# Designing a minibinder against a GreA/GreB domain protein

The target is a bacterial transcription elongation factor GreA/GreB N-terminal domain-containing protein.

Target sequence: MREIQTKAQKLRDLKKRLKELEEVKLKEALAKYGQAYQESTSNWNENAAWELADEEVSVLRAMITGIKTEIKNLKHPPSPAPTNDPPSGENSK

Starting binder: SSEEMQEVLDFIKEHVKEVIKSGDRKKLEHALHFVQVMHELLGMYAKTEKEKEIIREMGENIEKLEKALAQ

Backbone model:
Amino acid sequence: MREIQTKAQKLRDLKKRLKELEEVKLKEALAKYGQAYQESTSNWNENAAWELADEEVSVLRAMITGIKTEIKNLKHPPSPAPTNDPPSGENSK
Amino acid sequence: SSEEMQEVLDFIKEHVKEVIKSGDRKKLEHALHFVQVMHELLGMYAKTEKEKEIIREMGENIEKLEKALAQ
Repeated sequence: MREIQTKAQKLRDLKKRLKELEEVKLKEALAKYGQAYQESTSNWNENAAWELADEEVSVLRAMITGIKTEIKNLKHPPSPAPTNDPPSGENSK
Repeated sequence: SSEEMQEVLDFIKEHVKEVIKSGDRKKLEHALHFVQVMHELLGMYAKTEKEKEIIREMGENIEKLEKALAQ
């Protein structure tokens, strides 16, 4: 029961988090990214703003990818079952 | 939105021309990274055929930058 509730709740939370990251956080970060890029091409002294914006976008991309992977794994659970036991010559593949 | 994506594309097109003219390799590398990031991430939001065309044109500008860097 606890495991079933945790899986279903986790999936719901991940989907909610993914939607917020993609529709709110990433869009905001992309707007800053574009502005910081424009400023960096006009004034090299603003490289710090560009680097910070680039890092923020990179972090968001990684979080989104990780959440998408987690969701995929929860929906497609028959991942590697440990069928290769080392002790006796059973089916391993 | 479509209007925001078009504004980004218009900037990229003009900027890519300027950077290629400059011949500055650091600027070319920065522009390539920027356009690659925008192409990938705005592509996540492209839903209409117009938006998908905008993304396709961004990809064409990536190719221009890659050619310029290969010189």

Nothing here is tested at the bench: all structures and effects on binding are computed.

## Round 1

With p.His30Asp, the binder is predicted to bind better and becomes the template, the design that further changes build on. His30, in its second helix, only grazes the target's Tyr37 and Trp44, whereas Asp30 rests against target Trp44 and Trp50. The shorter side chain may fit more comfortably beside these bulky rings.

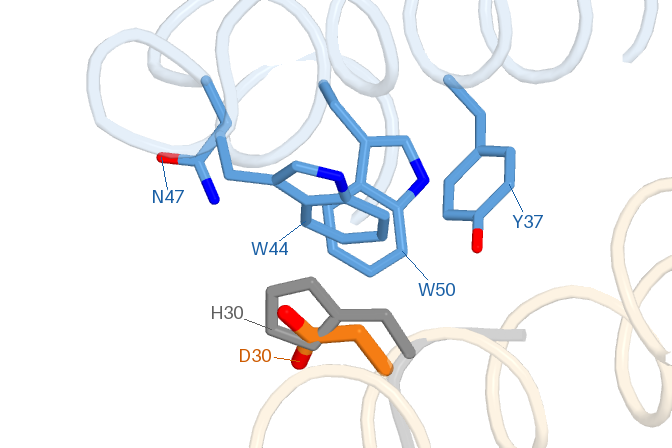
The p.His30Asp site, with the old side chain gray, the new one orange, and target Tyr37, Trp44, Asn47 and Trp50 blue. In every panel, a dashed line is a polar contact in that particular model; the text follows the consensus of the predictions, so the two can differ.

## Round 2

Predicted binding is far worse for p.Lys27Asp + p.Phe34Leu + p.Tyr45Ile. In the template's second helix, Lys27 leans on target Trp44, Phe34 covers target Tyr33, Gly34 and Tyr37, and Tyr45 hydrogen-bonds to the backbone of target Glu22 while touching target Lys27. The variant cannot be placed reliably on the target, and any of the changes could be responsible.

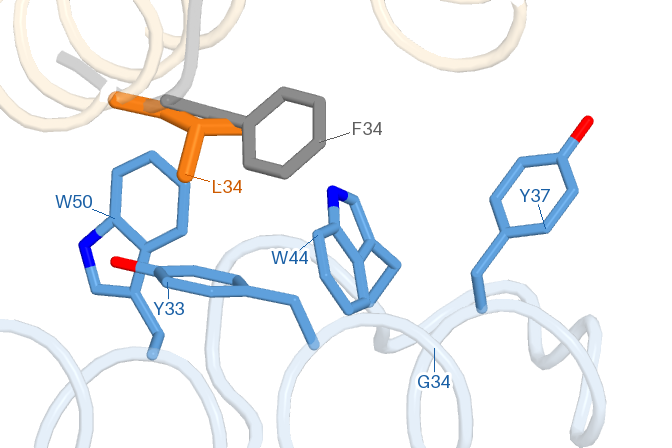
Binder p.Phe34Leu near target Tyr33, Gly34, Tyr37, Trp44 and Trp50.

## Round 3

On its own, p.Phe34Leu is also predicted to bind far worse, again with no dependable binding position. Glycine has no side chain, so target Gly34 probably leaves a hollow between Tyr33 and Tyr37 that suits a broad, flat ring. Leucine is hydrophobic too, but apparently the wrong size or shape.

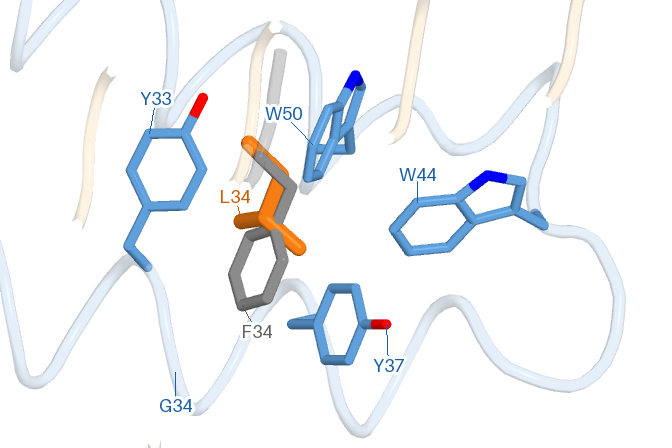
Binder p.Phe34Leu with target Tyr33, Gly34, Tyr37, Trp44 and Trp50.

## Round 4

The pair p.Glu29Arg + p.Leu41Ser is predicted to bind better and becomes the template. Binder position 29 has no lasting target contact either way. Leu41 touches target Leu26, Leu30 and Arg61, while Ser41 keeps only Leu30, and binder Met38 and Leu42 lose that same leucine. These losses do not explain the gain, and neither change can take individual credit.

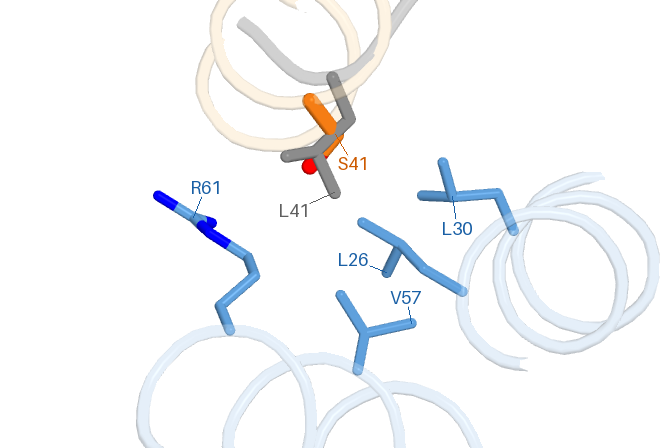
Binder p.Leu41Ser beside target Leu26, Leu30, Val57 and Arg61.

## Round 5

A variant carrying p.Lys27Met + p.Ser41Gln is predicted to bind far worse. The longer Gln41 reaches target Arg61 as well as Leu30. However, Met27 gives up the lysine's contact with target Trp44, and binder Met44 parts from target Glu22. Losses at both ends of the helix may outweigh the addition.

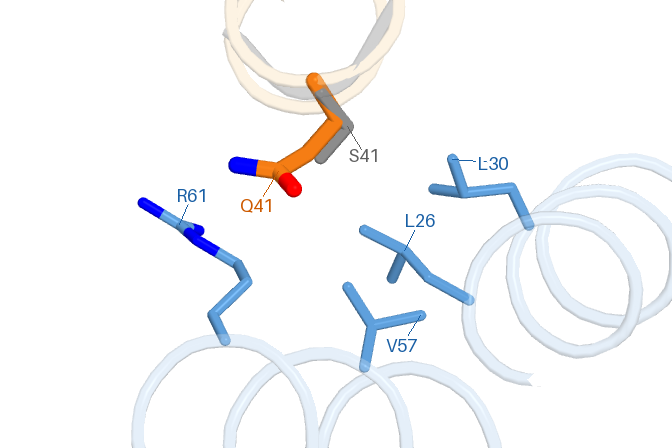
Binder p.Ser41Gln beside target Leu26, Leu30, Val57 and Arg61.

## Round 6

For p.Phe11Met + p.Ala31Ser + p.His33Phe, predicted binding is far worse, with no trustworthy placement. In the template, first-helix Phe11 lies against target Tyr37 and Gln38, Ala31 brushes Tyr37, and His33 touches target Trp50 and hydrogen-bonds to Asp54. Phenylalanine cannot supply that bond, though the other changes may matter too.

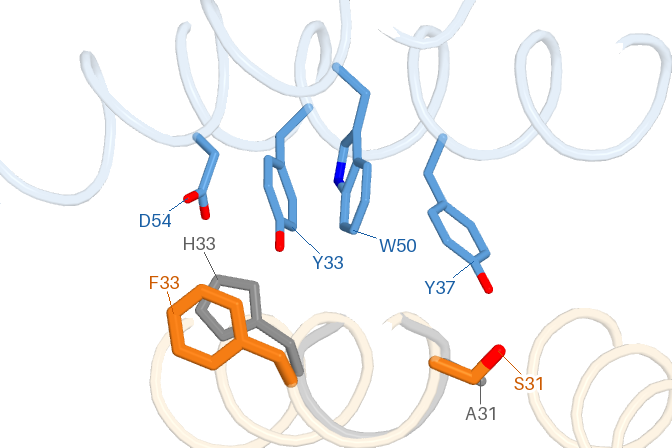
Binder p.His33Phe and p.Ala31Ser, overlaid on the template's pose, with target Tyr33, Tyr37, Trp50 and Asp54.

## Round 7

With p.Phe11Leu + p.Lys27Arg + p.Tyr45Phe, the design is predicted to bind worse. Leu11 no longer holds target Tyr37 and Gln38, and Arg27 lets go of target Trp44. Phe45 sits against target Glu22 and Leu26 but lacks the hydroxyl for the backbone hydrogen bond. Binder Met44 trades target Glu22 for Ile64, and binder His15 and His33 also shed contacts, suggesting a widespread loosening.

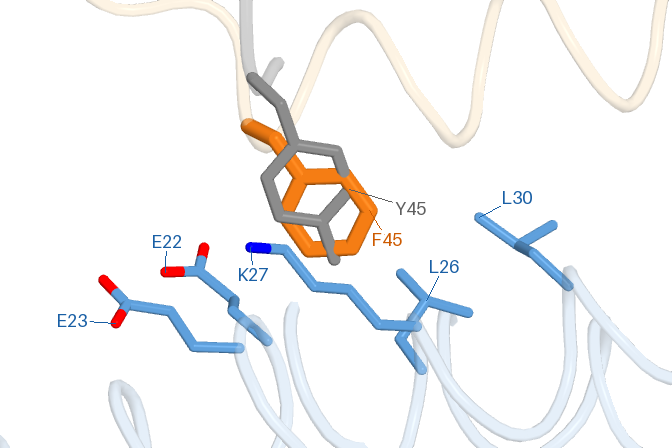
Binder p.Tyr45Phe with target Glu22, Glu23, Leu26, Lys27 and Leu30.

## Round 8

The single change p.Phe34Glu is predicted to bind far worse, leaving the binder's position uncertain. It swaps the ring covering target Tyr33, Gly34 and Tyr37 for a charged group that is costly to bury. Since uncharged leucine also fares badly, losing the ring is the likely common cause.

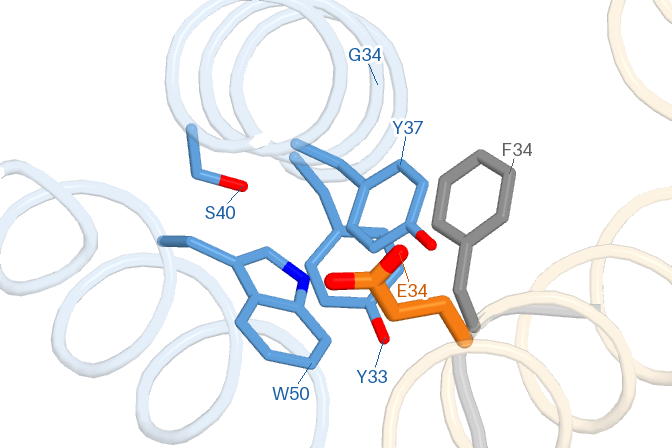
Binder p.Phe34Glu, overlaid on the template's pose, with target Tyr33, Gly34, Tyr37, Ser40 and Trp50.

## Round 9

Introducing p.Met44Lys gives a design predicted to bind worse. Met44, late in the second helix, nestles against target Glu22. A lysine might seem a natural partner for that acid, but it ends up near the target's positive Lys68. Repulsion and lost packing plausibly account for the drop.

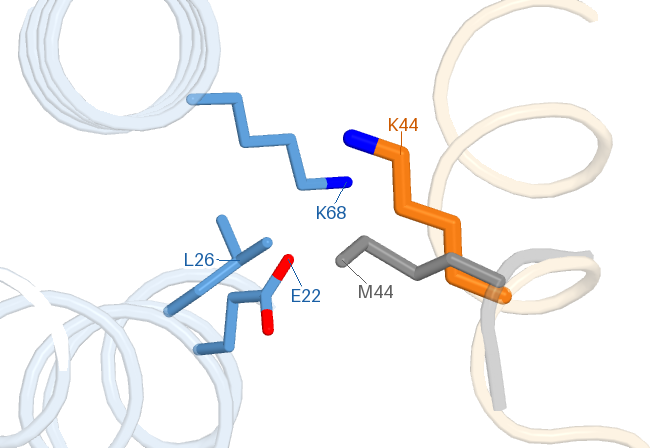
Binder p.Met44Lys near target Glu22, Leu26 and Lys68.

## Round 10

Together, p.Glu40Tyr + p.Tyr45Asp are predicted to bind far worse. Tyr40 still touches target Arg61 but cannot keep the glutamate's salt bridge, a pairing of opposite charges. Asp45 forms one with target Lys27 while surrendering the tyrosine's packing and its hydrogen bond to target Glu22. Binder Phe34 also slips off target Gly34. The new charge pair seems poor compensation.

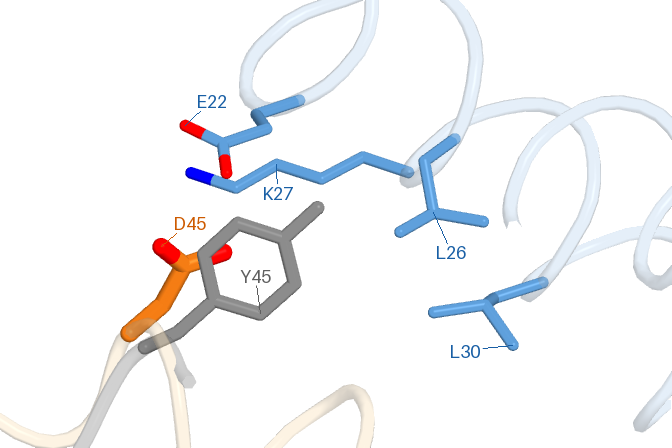
Binder p.Tyr45Asp with target Glu22, Leu26, Lys27 and Leu30.

## Round 11

The combination p.Lys13Arg + p.Ser41Leu + p.Met44Ile is predicted to bind worse. Binder position 13 has no regular target partner before or after. Leu41 regains target Leu26 and Arg61 alongside Leu30, but Ile44 only skims target Glu22 and Leu26, where methionine settles against Glu22. As in round 4, the design with the less connected serine comes out ahead, although other changes confound both comparisons.

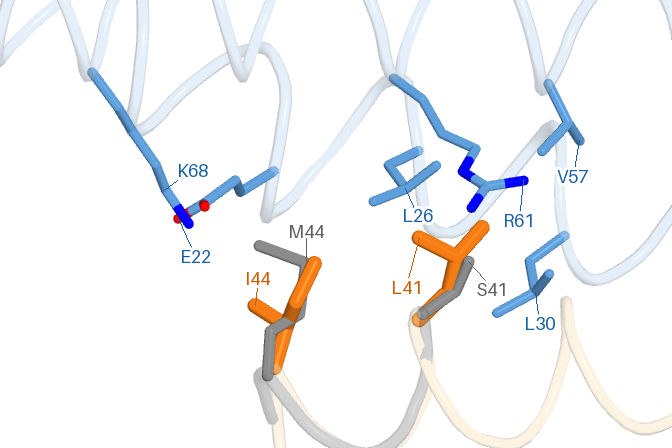
Binder p.Ser41Leu and p.Met44Ile with target Glu22, Leu26, Leu30, Val57, Arg61 and Lys68.

## Round 12

With p.Met38Arg alone, predicted binding is far worse and no convincing arrangement emerges. Met38 lies against target Tyr33, one helical turn from binder Phe34. Arginine probably brings too much charge and bulk into this hydrophobic patch.

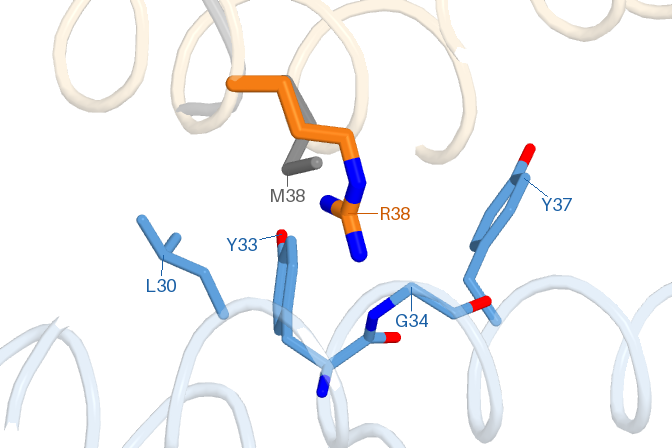
Binder p.Met38Arg, overlaid on the template's pose, with target Leu30, Tyr33, Gly34 and Tyr37.

## Round 13

The set p.Lys26Tyr + p.Val37Lys + p.Met44Phe is predicted to bind worse. Val37 touches only target Tyr33. Lys37 keeps that contact, reaches target Val57, forms a salt bridge with Asp54, and hydrogen-bonds to the Asp54 backbone and Ser58. Meanwhile, Tyr26 loses the lysine's faint touch on target Asn47, and Phe44 shifts from target Glu22 to Lys68. New polar bonds must repay the cost of displacing water, but the contacts alone do not identify the problem.

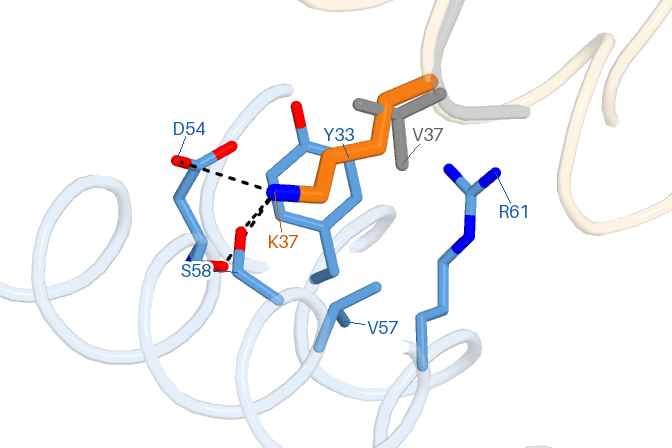
Binder p.Val37Lys with target Tyr33, Asp54, Val57, Ser58 and Arg61.

## Round 14

Pairing p.Val37Ile + p.Met44Phe yields a design predicted to bind far worse. Ile37 meets target Tyr33 and Phe44 meets target Glu22, just as their predecessors do. Both are bulkier, so crowding is possible, but the unchanged partners leave the drop unexplained.

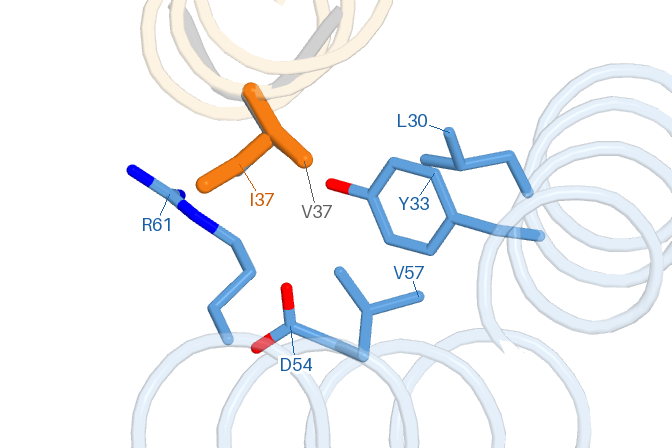
Binder p.Val37Ile with target Leu30, Tyr33, Asp54, Val57 and Arg61.

## Round 15

With p.His33Arg + p.Met44Ile + p.Tyr45Leu, the design is predicted to bind better and becomes the template. Arg33 stays against target Trp50 and replaces the hydrogen bond to Asp54 with a salt bridge, despite approaching the like-charged target Arg61. Ile44 extends beyond target Glu22 to Leu26 and Arg61. Leu45 gives up the backbone hydrogen bond but adds target Leu26 to Glu22 and Lys27.

Binder Leu42 regains target Leu30, while binder His15 and Phe34 lose target Thr41 and Gly34, respectively. Charge pairing and fuller coverage of the target's leucines may together explain the gain. Ile44 barely engages in round 11, so its fit seems to depend on its neighbors.

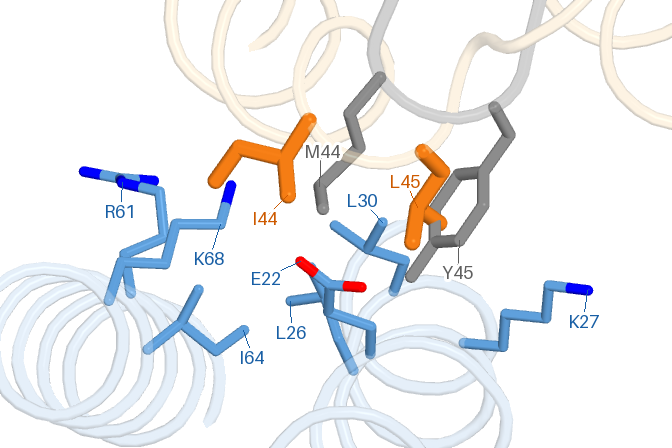
Binder p.Tyr45Leu and p.Met44Ile with target Glu22, Leu26, Lys27, Leu30, Arg61, Ile64 and Lys68.

## Round 16

After p.Lys13Glu + p.Lys67Arg, predicted binding is about the same, and the template stays. These positions, in the binder's first and third helices, make no sustained target contact before or after, which fits the neutral result.

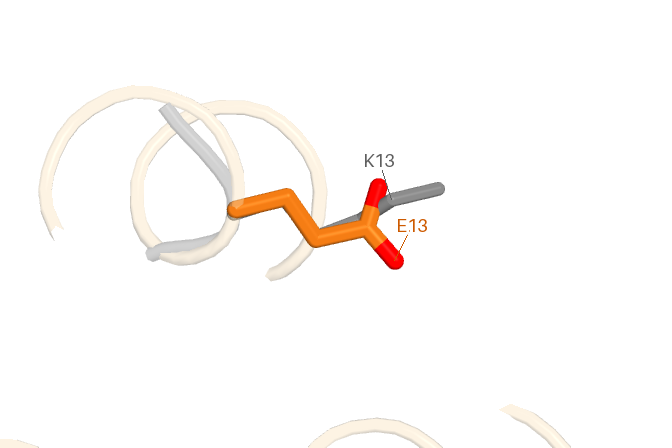
The site of binder p.Lys13Glu, with no target residue close enough to show.

## What this target wants

The best design comes from round 15 and carries p.Glu29Arg + p.His30Asp + p.His33Arg + p.Leu41Ser + p.Met44Ile + p.Tyr45Leu. It is predicted to bind far better than the starting binder, with a confidently modelled interface.

Final binder: SSEEMQEVLDFIKEHVKEVIKSGDRKKLRDALRFVQVMHESLGILAKTEKEKEIIREMGENIEKLEKALAQ

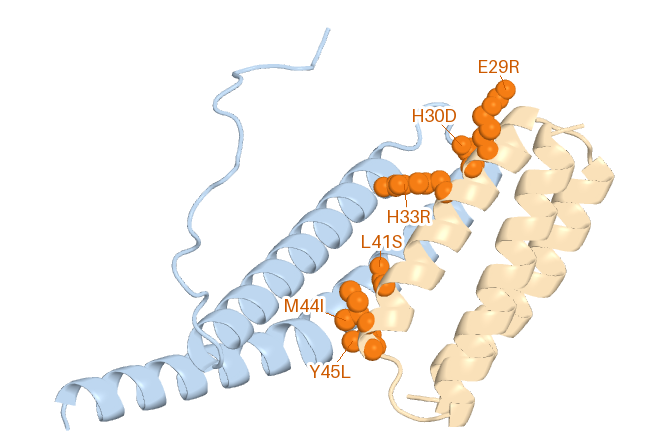
The final complex, with the target pale blue, the binder pale orange and side chains that differ from the start as orange spheres.

The predictions favor a hydrophobic center on the binder's second helix: aromatic Phe34 against target Tyr33 and Tyr37, with Val37 and Met38 also on Tyr33. From the first helix, Phe11 and the hydrogen-bonding His15 hold target Tyr37.

Around that center, they favor short, acidic Asp30 beside target Trp50, positive Arg33 facing target Asp54, and negative Glu40 facing target Arg61. Small Ser41 touches target Leu30 and, in the final model, hydrogen-bonds to Arg61. Aliphatic Leu42, Ile44 and Leu45 together cover target Leu26 and Leu30 and the neighboring Glu22 and Lys27. Among these positions, only Asp30 shows a benefit in isolation.

The clearest things to avoid in the binder are leucine or glutamate at 34, arginine at 38, and lysine at 44 near target Lys68. Replacing Phe11, Lys27, Val37 or Glu40 also accompanies worse predicted binding, though always alongside other changes.